Scientist: Which surface does this 80-residue minibinder cover on HigA, the antitoxin of a Chitinophagaceae HigAB module?
The target sequence is MEHITSKKMYHETMAEIEAIMAKGSANLTPEDDEKLDRLSEAVEIWEAKHYPMPMKPDFKTVIYHVMITNGFNQTQLSEELRISKAYLSGLLKGSKNPNLDIVKSLHNRFHLDGNMLLDCV
The starting binder is MLDRVLQNLQLALTPLAEEMGVEEYAKILRKMLEWFAEELSSSSSSSSEEELEEKLRRRGRYFLRFAAAVVVKRLEEEEQ

Backbone model:
Amino acid sequence: MEHITSKKMYHETMAEIEAIMAKGSANLTPEDDEKLDRLSEAVEIWEAKHYPMPMKPDFKTVIYHVMITNGFNQTQLSEELRISKAYLSGLLKGSKNPNLDIVKSLHNRFHLDGNMLLDCV
Amino acid sequence: MLDRVLQNLQLALTPLAEEMGVEEYAKILRKMLEWFAEELSSSSSSSSEEELEEKLRRRGRYFLRFAAAVVVKRLEEEEQ
């Protein structure tokens, strides 16, 4: 397994990934895909160690995303999720915690990734 | 199928969008959509919907790497 040992190597590796992607999706070979997988893993390991940034949204961001993409206000979303407006307002303010029922509803009604949702709670 | 892939990738990108800013986020989204459109127009008609969806998910993960790199560059510039 390749691993990155310097900041310079990290940036060189990202440049290589970009160069491969610049070929266009239709022009990637199986060898390109394998190389992208190896380079992406090496970059991910370096980033996790050196740049602790949030890679998953928090739960209120998920709620805002759903509202924006569907054109819902809070009342409409609370009705769609079958929860009270007060509970939804609390989720958006961070004063209330999501439960499994709302996670299931988001997954089933809006096709959000279940594992991602569980990681946000 | 395409809607599910795009929606989940947009959510995964959201924390990075905050760090990189609206203009850089829009550039990455535009490039990703161009890639997906190219893949859909050039893909074999014999590919199953499930196989195509998995391929798009794999390709979308590479865009997450690119978005993370933009954030890394921005954080490094702020240290200057």
């Amino acid at each position: 397994m390749e691993h990155i040992t310097s900041k310079k190597m990290y940036h060189e590796t990202m440049a290589e990934i970009e160069a491969i992607m610049a070929k266009g999706s239709a022009n990637l070979t199986p060898e390109d895909d394998e190389k992208l997988d190896r380079l992406s893993e090496a970059v991910e390991i370096w980033e996790a160690k050196h740049y602790p940034m949030p890679m998953k949204p928090d739960f209120k961001t998920v709620i805002y995303h759903v509202m924006i993409t569907n054109g819902f206000n809070q009342t409409q979303l609370s009705e769609e999720l079958r929860i009270s407006k007060a509970y939804l307002s609390g989720l958006l303010k961070g004063s209330k915690n999501p439960n499994l029922d709302i996670v299931k509803s988001l997954h089933n009604r809006f096709h959000l990734d279940g594992n991602m949702l569980l990681d946000c709670v | 199928m395409l809607d599910r892939v795009l929606q989940n990738l947009q959510l995964a990108l959201t924390p990075l969008a905050e760090e990189m800013g609206v203009e850089e986020y829009a550039k990455i989204l535009r490039k990703m959509l161009e890639w997906f459109a190219e893949e859909l127009s050039s893909s074999s008609s014999s590919s199953s919907e499930e196989e195509l969806e998995e391929k798009l998910r794999r390709r979308g993960r590479y865009f997450l790497r690119f978005a993370a790199a933009v954030v890394v560059k921005r954080l490094e510039e702020e240290e200057q």

Colleague: The site spans several helices and their connecting loops, mixing nonpolar and acidic side chains. Every structure and binding outcome here is computed, and none is measured.

Scientist: Do the binder mutations Arg65→Gln and Val72→Glu make it a weaker binder?

Colleague: Yes, it is predicted to be weaker. Both lie in helix 3, but neither the start nor this variant docks convincingly, so contacts cannot say why.

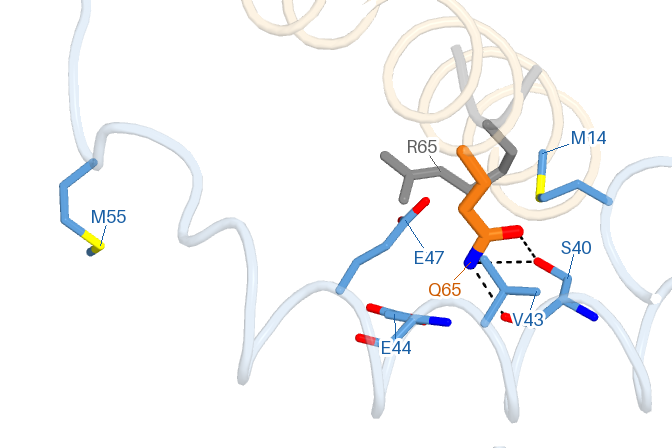
Arg65→Gln is shown near target Glu44 and Glu47, with the old side chain gray, the new one orange and target residues blue. In every panel, a dashed line is a polar contact in that particular model; the description keeps to bonds found in a majority of the models.

Scientist: How do Pro15→Gln in helix 1 and Val22→Leu in helix 2 affect the bound state?

Colleague: It is predicted to be destabilised. There is still no reliable pose to interpret, and the start remains the parent sequence.

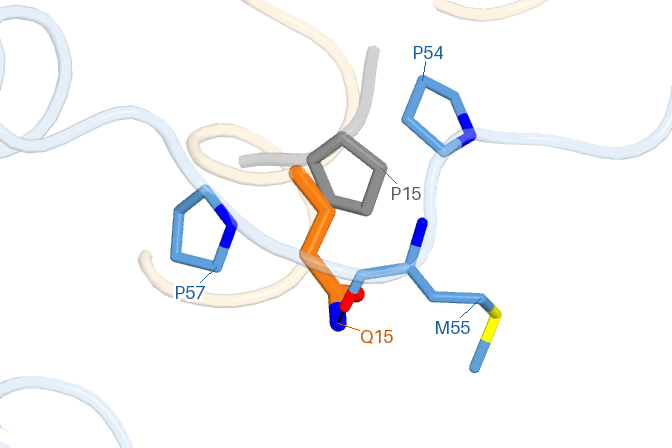
Pro15→Gln is shown near target Pro54, Met55 and Pro57, with the old binder laid onto the new pose.

Scientist: Should Asn8→Glu, Pro15→Ala and Ala69→His keep, gain or lose binding?

Colleague: A large gain is likely, and all three enter the parent sequence. A credible pose appears, with His69 in helix 3 resting on target Tyr10 and Met14 and hydrogen bonding to target His11. Ala15 grazes the target loop around Pro54, while Glu8 makes no lasting contact. Removing proline may steady helix 1, but no mutation can be credited alone.

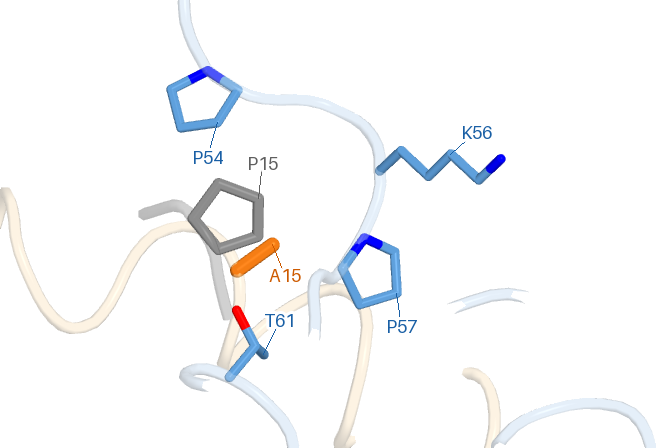
Pro15→Ala is shown near target Pro54, Lys56, Pro57 and Thr61, with the old binder laid onto the new pose.

Scientist: Would Ala15→Lys with Trp35→Phe give a stronger or weaker binder?

Colleague: Stronger, by prediction, and both are kept. Lysine's long chain lies along target Pro54 through Pro57 and Thr61, perhaps filling space alanine leaves open. Phe35 in helix 2 retains tryptophan's contacts with target Met21, Gly24, Ser25 and Leu28. Binder Arg4 also gains a salt bridge to target Asp119.

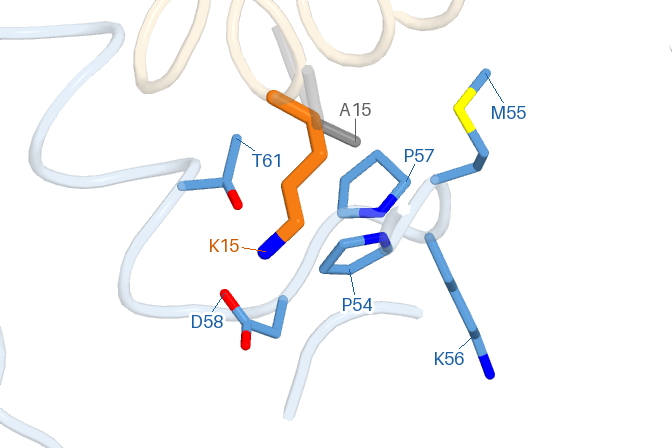
Ala15→Lys is shown beside target Pro54, Met55, Lys56, Pro57 and Thr61.

Scientist: Do Gln10→Arg and Arg59→Tyr weaken binding?

Colleague: Yes, greatly, in the prediction. Position 10 only brushes target His65 either way. In helix 3, Tyr59 stays against target Leu28 and trades a salt bridge to target Asp33 for packing and a hydrogen bond. Binder Arg58 loses its bridge to target Asp37. Either mutation could be responsible.

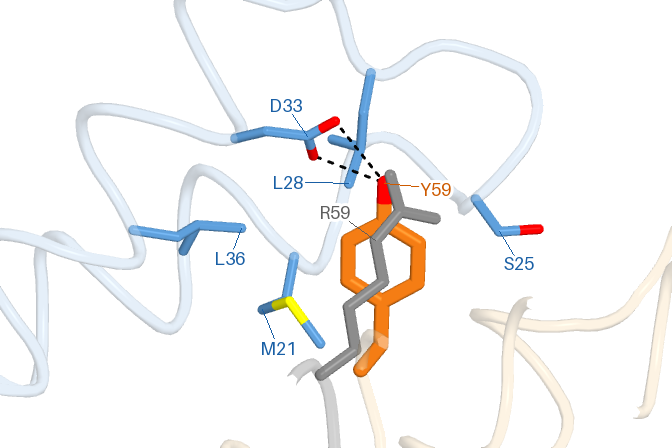
Arg59→Tyr is shown beside target Leu28 and Asp33.

Scientist: What do Gln10→Arg, Arg30→Lys and Val71→Ala do to the bound state?

Colleague: It is predicted to be severely destabilised, with no dependable pose. In the parent sequence, Arg30 has no stable contact and Val71 packs against target Met53, which alanine may not reach. Gln10→Arg recurring in a large loss makes it suspect too.

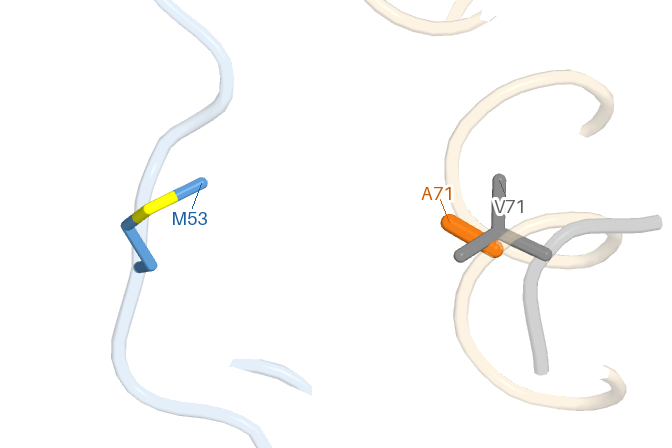
Val71→Ala is shown beside target Met53.

Scientist: Is the Ala12→Ile, Phe66→Ile variant expected to keep, gain or lose binding?

Colleague: It is likely to keep it, and the parent sequence stands. Ile12 packs against target Met55 and Pro57, where alanine only skims the proline. Phe66 covers target Met14, Ile17, Glu18 and Met21, but Ile66 reaches just Glu18. The gain and loss may cancel.

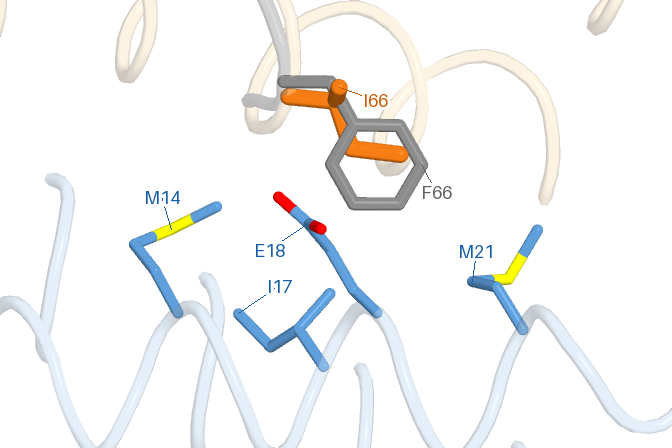
Phe66→Ile is shown against target Met14, Ile17, Glu18 and Met21.

Scientist: With Asp3→Arg, Arg59→Tyr and Ala68→Val, is the binder stronger or weaker?

Colleague: Neither; predicted binding is comparable, so none is adopted. Arg3 just reaches target His111, Tyr59 again hydrogen bonds to target Asp33, and Val68 fills out alanine's light contact, resting on target Glu47, Met53 and Met55. Losing binder Arg4's bridge to target Asp119 may offset this. Tyr59 appears tolerable, pointing further suspicion at Arg10.

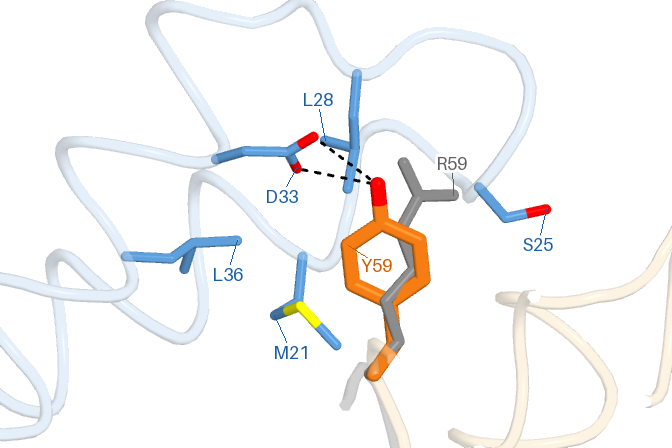
Arg59→Tyr is shown among target Ser25, Leu28 and Asp33.

Scientist: Do Arg65→His and Ala68→Val make a weaker binder?

Colleague: Yes, weaker in the model. Arg65 forms salt bridges with target Glu44 and Glu47. Histidine, shorter and mostly neutral, still packs there but offers only a hydrogen bond to Glu47, plausibly a poorer match for this acidic patch. Val68 now contacts only that same glutamate.

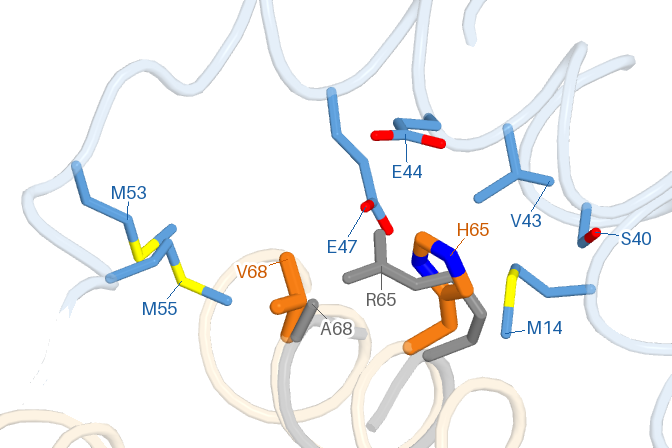
Arg65→His and Ala68→Val are shown near target Glu44, Glu47 and Met53.

Scientist: How would you characterise the effect of Ala12→Leu, Leu16→Phe and Phe66→Met?

Colleague: The modelled complex is destabilised. Leu12 settles on target Pro57, and Phe16 contacts target Met55 as leucine does. Met66 keeps target Glu18 and Met21 but loses Met14 and Ile17, suggesting that a flat ring covers this largely nonpolar patch better.

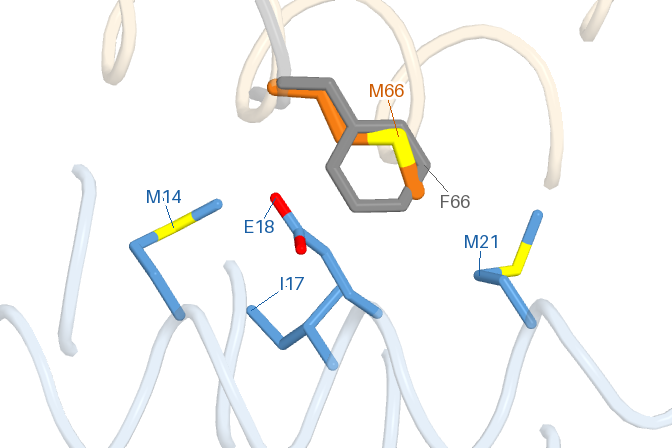
Phe66→Met is shown against target Met14, Ile17, Glu18 and Met21.

Scientist: Should Gln7→Val with Phe63→Leu keep, gain or lose binding?

Colleague: A heavy loss is likely, and the docking becomes uncertain. Gln7 in helix 1 hydrogen bonds to the backbone of target His111 and Asp113, which valine's side chain cannot do. Phe63 rests on target Met21, so shrinking it may also cost.

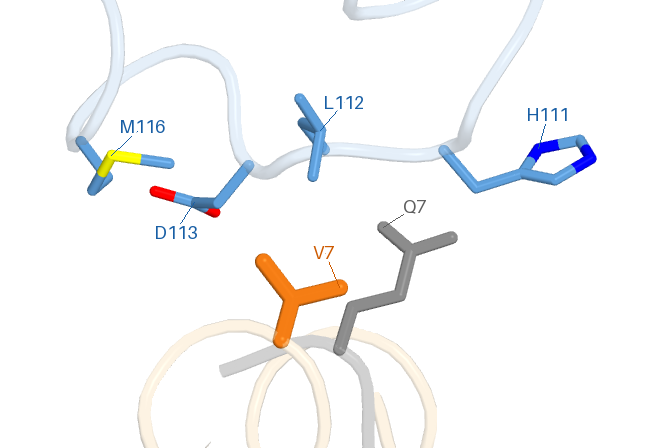
Gln7→Val is shown near target His111, Leu112, Asp113 and Met116.

Scientist: Would Thr14→Leu, Arg61→Asn and Phe66→Trp give a stronger or weaker binder?

Colleague: Much weaker, by prediction. Leu14 lacks threonine's hydrogen bond to target His65, and Trp66 abandons phenylalanine's patch except for a glancing contact with target Met14. Asn61 gains a hydrogen bond to target Glu44, but the pose shifts and binder Arg4 loses its salt bridges. The bulkier side chains may not fit.

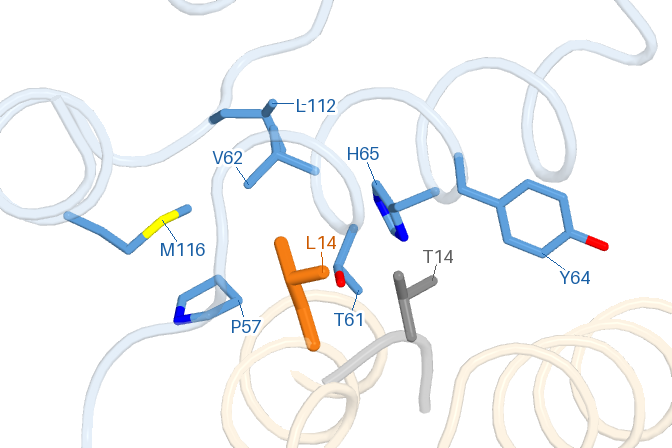
Thr14→Leu is shown among target Thr61, Tyr64 and His65.

Scientist: Do Phe35→Tyr, Arg65→Tyr and Glu79→Leu weaken binding?

Colleague: Yes, the predicted loss is large, leaving no trustworthy pose. Tyr65 lacks the charge that pairs with target Glu44 and Glu47, and Leu79 cannot replace glutamate's hydrogen bond to target Tyr51. Tyr35 adds a hydroxyl to a ring that packs by target Met21 and Leu28. Their effects cannot be separated.

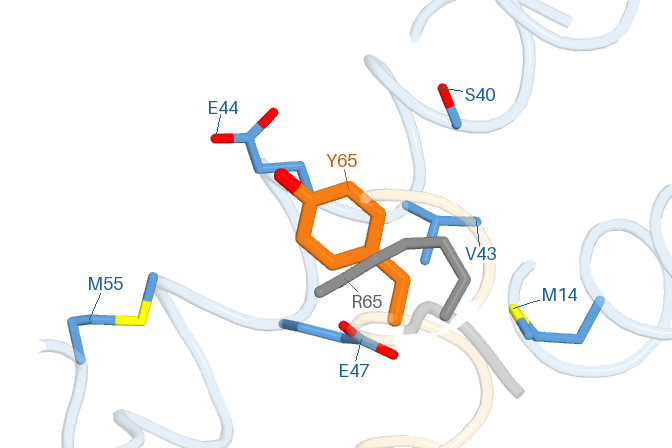
Arg65→Tyr is shown near target Met14, Glu44 and Glu47.

Scientist: What do Ala68→His and Glu76→Gln do to the bound state?

Colleague: It is predicted to be strongly destabilised. Yet His68 adds hydrogen bonds to target Glu47 and the Tyr51 backbone, and Gln76 keeps glutamate's contacts with target Lys7, His11 and Tyr51. These local contacts do not explain the drop, though binder Thr14 loses its hydrogen bond to target His65.

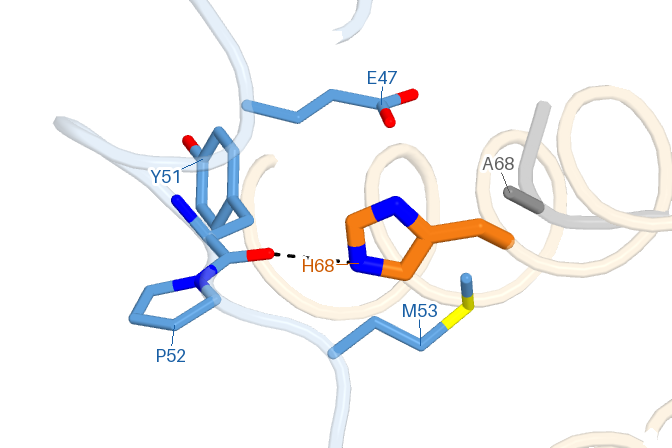
Ala68→His is shown beside target Glu47, Tyr51 and Met53.

Scientist: Is Glu8→Ile with Arg59→Gln expected to keep, gain or lose binding?

Colleague: It is likely to lose a great deal, and no convincing pose remains. In the parent sequence Glu8 lies on target Met116, near the like-charged Asp119, so isoleucine looks harmless on chemistry alone. Gln59 has neither arginine's charge for target Asp33 nor a ring to pack there, which may matter.

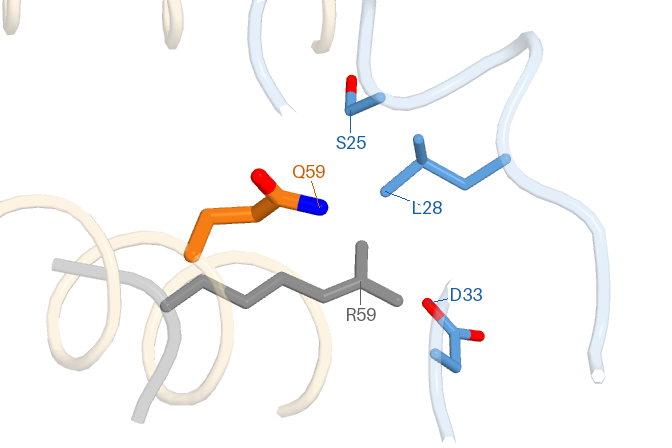
Arg59→Gln is shown near target Ser25, Leu28 and Asp33.

Scientist: Would Lys31→Arg with Arg59→Tyr be stronger or weaker?

Colleague: Stronger, by prediction, and both join the parent sequence. Arg31 in helix 2 forms a salt bridge to target Glu18, where lysine has no steady contact. Tyr59 packs against target Leu28 and Asp33, hydrogen bonding to the latter, and binder Phe35 gains backbone hydrogen bonds with target Ser25. The earlier Tyr59 variants show these features too, with Lys31 making the bridge, so the benefit seems to depend on the accompanying mutations.

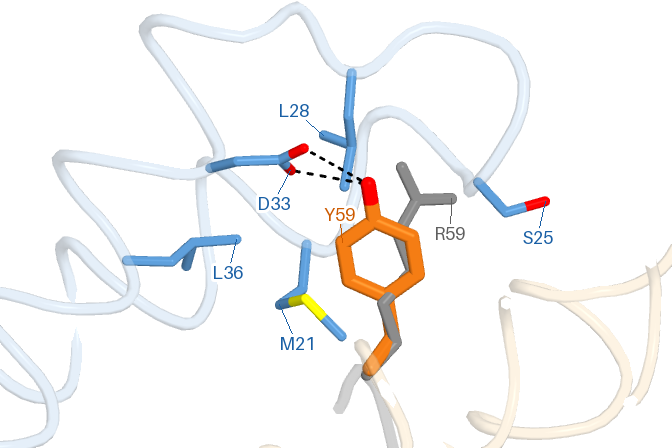
Arg59→Tyr is shown with target Met21, Ser25, Leu28 and Asp33.

Scientist: Do Glu8→Asp and Tyr62→Val make a weaker binder?

Colleague: Yes, weaker in the model. Asp8 loses glutamate's contact with target Met116, and the binder's Val62 keeps target Met21 and Leu36 but loses Ser40. Both side chains may be too short. Binder Arg4 also loses its bridges to target Asp113 and Asp119.

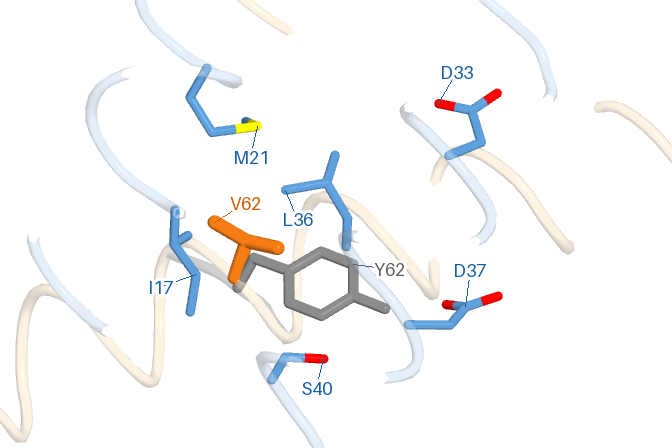
Tyr62→Val is shown near target Met21, Leu36 and Ser40.

Scientist: How do Glu19→Tyr, Val22→Glu and Ala26→Leu affect the bound state?

Colleague: It is predicted to be destabilised. Tyr19 gains a hydrogen bond to the backbone of target Pro54, and position 26 stays out of contact. Val22 packs against target Ile68, whereas Glu22 only grazes it, perhaps because charge suits that nonpolar spot poorly. Binder Glu79 also leaves target Tyr51.

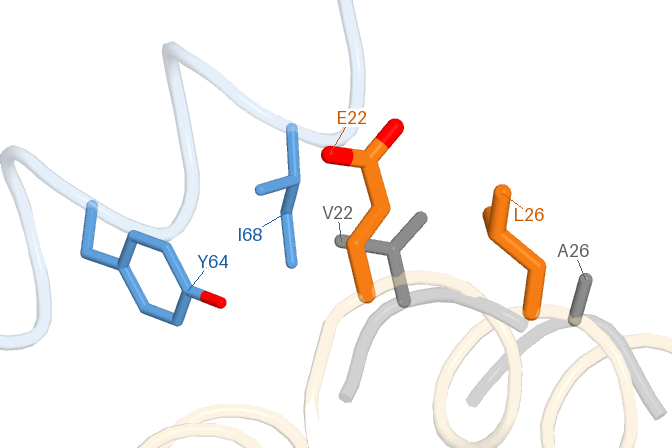
Val22→Glu and Ala26→Leu are shown near target Tyr64 and Ile68.

Scientist: Which design is best overall?

Colleague: The one carrying Asn8→Glu, Pro15→Lys, Lys31→Arg, Trp35→Phe, Arg59→Tyr and Ala69→His, with a confidently modelled interface and far better predicted binding than the start.
Its sequence is MLDRVLQELQLALTKLAEEMGVEEYAKILRRMLEFFAEELSSSSSSSSEEELEEKLRRYGRYFLRFAAHVVVKRLEEEEQ

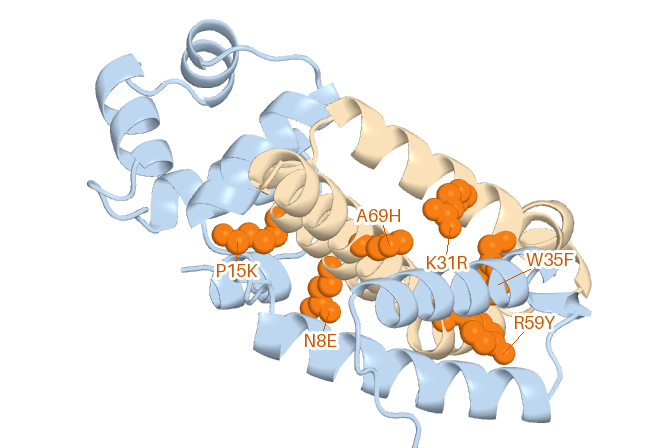
The final complex shows the target in pale blue and the binder in pale orange, with side chains that differ from the start as orange spheres.

Scientist: What does this target want from a binder?

Colleague: Mutations come in groups, so individual preferences are inferences. The predictions favor binder rings at Phe35, Tyr59, Tyr62, Phe63 and Phe66, over and around target Met21 and Leu28. They favor arginines at binder positions 4, 31 and 65, facing target Asp113 and Asp119, Glu18, and Glu47 respectively. Binder Gln7, Thr14, His69 and Glu79 supply hydrogen bonds, Lys15 lies along the target's Pro54 loop, and Val22 and Val71 cover target Ile68 and Met53.

In the binder, the predictions argue against arginine at 10, charge at 22, removing the charge at 65, and replacing the hydrogen bonding side chains at 7 and 14 with nonpolar ones. No replacement for Phe66 covers its patch as fully, and added contacts alone do not ensure better predicted binding.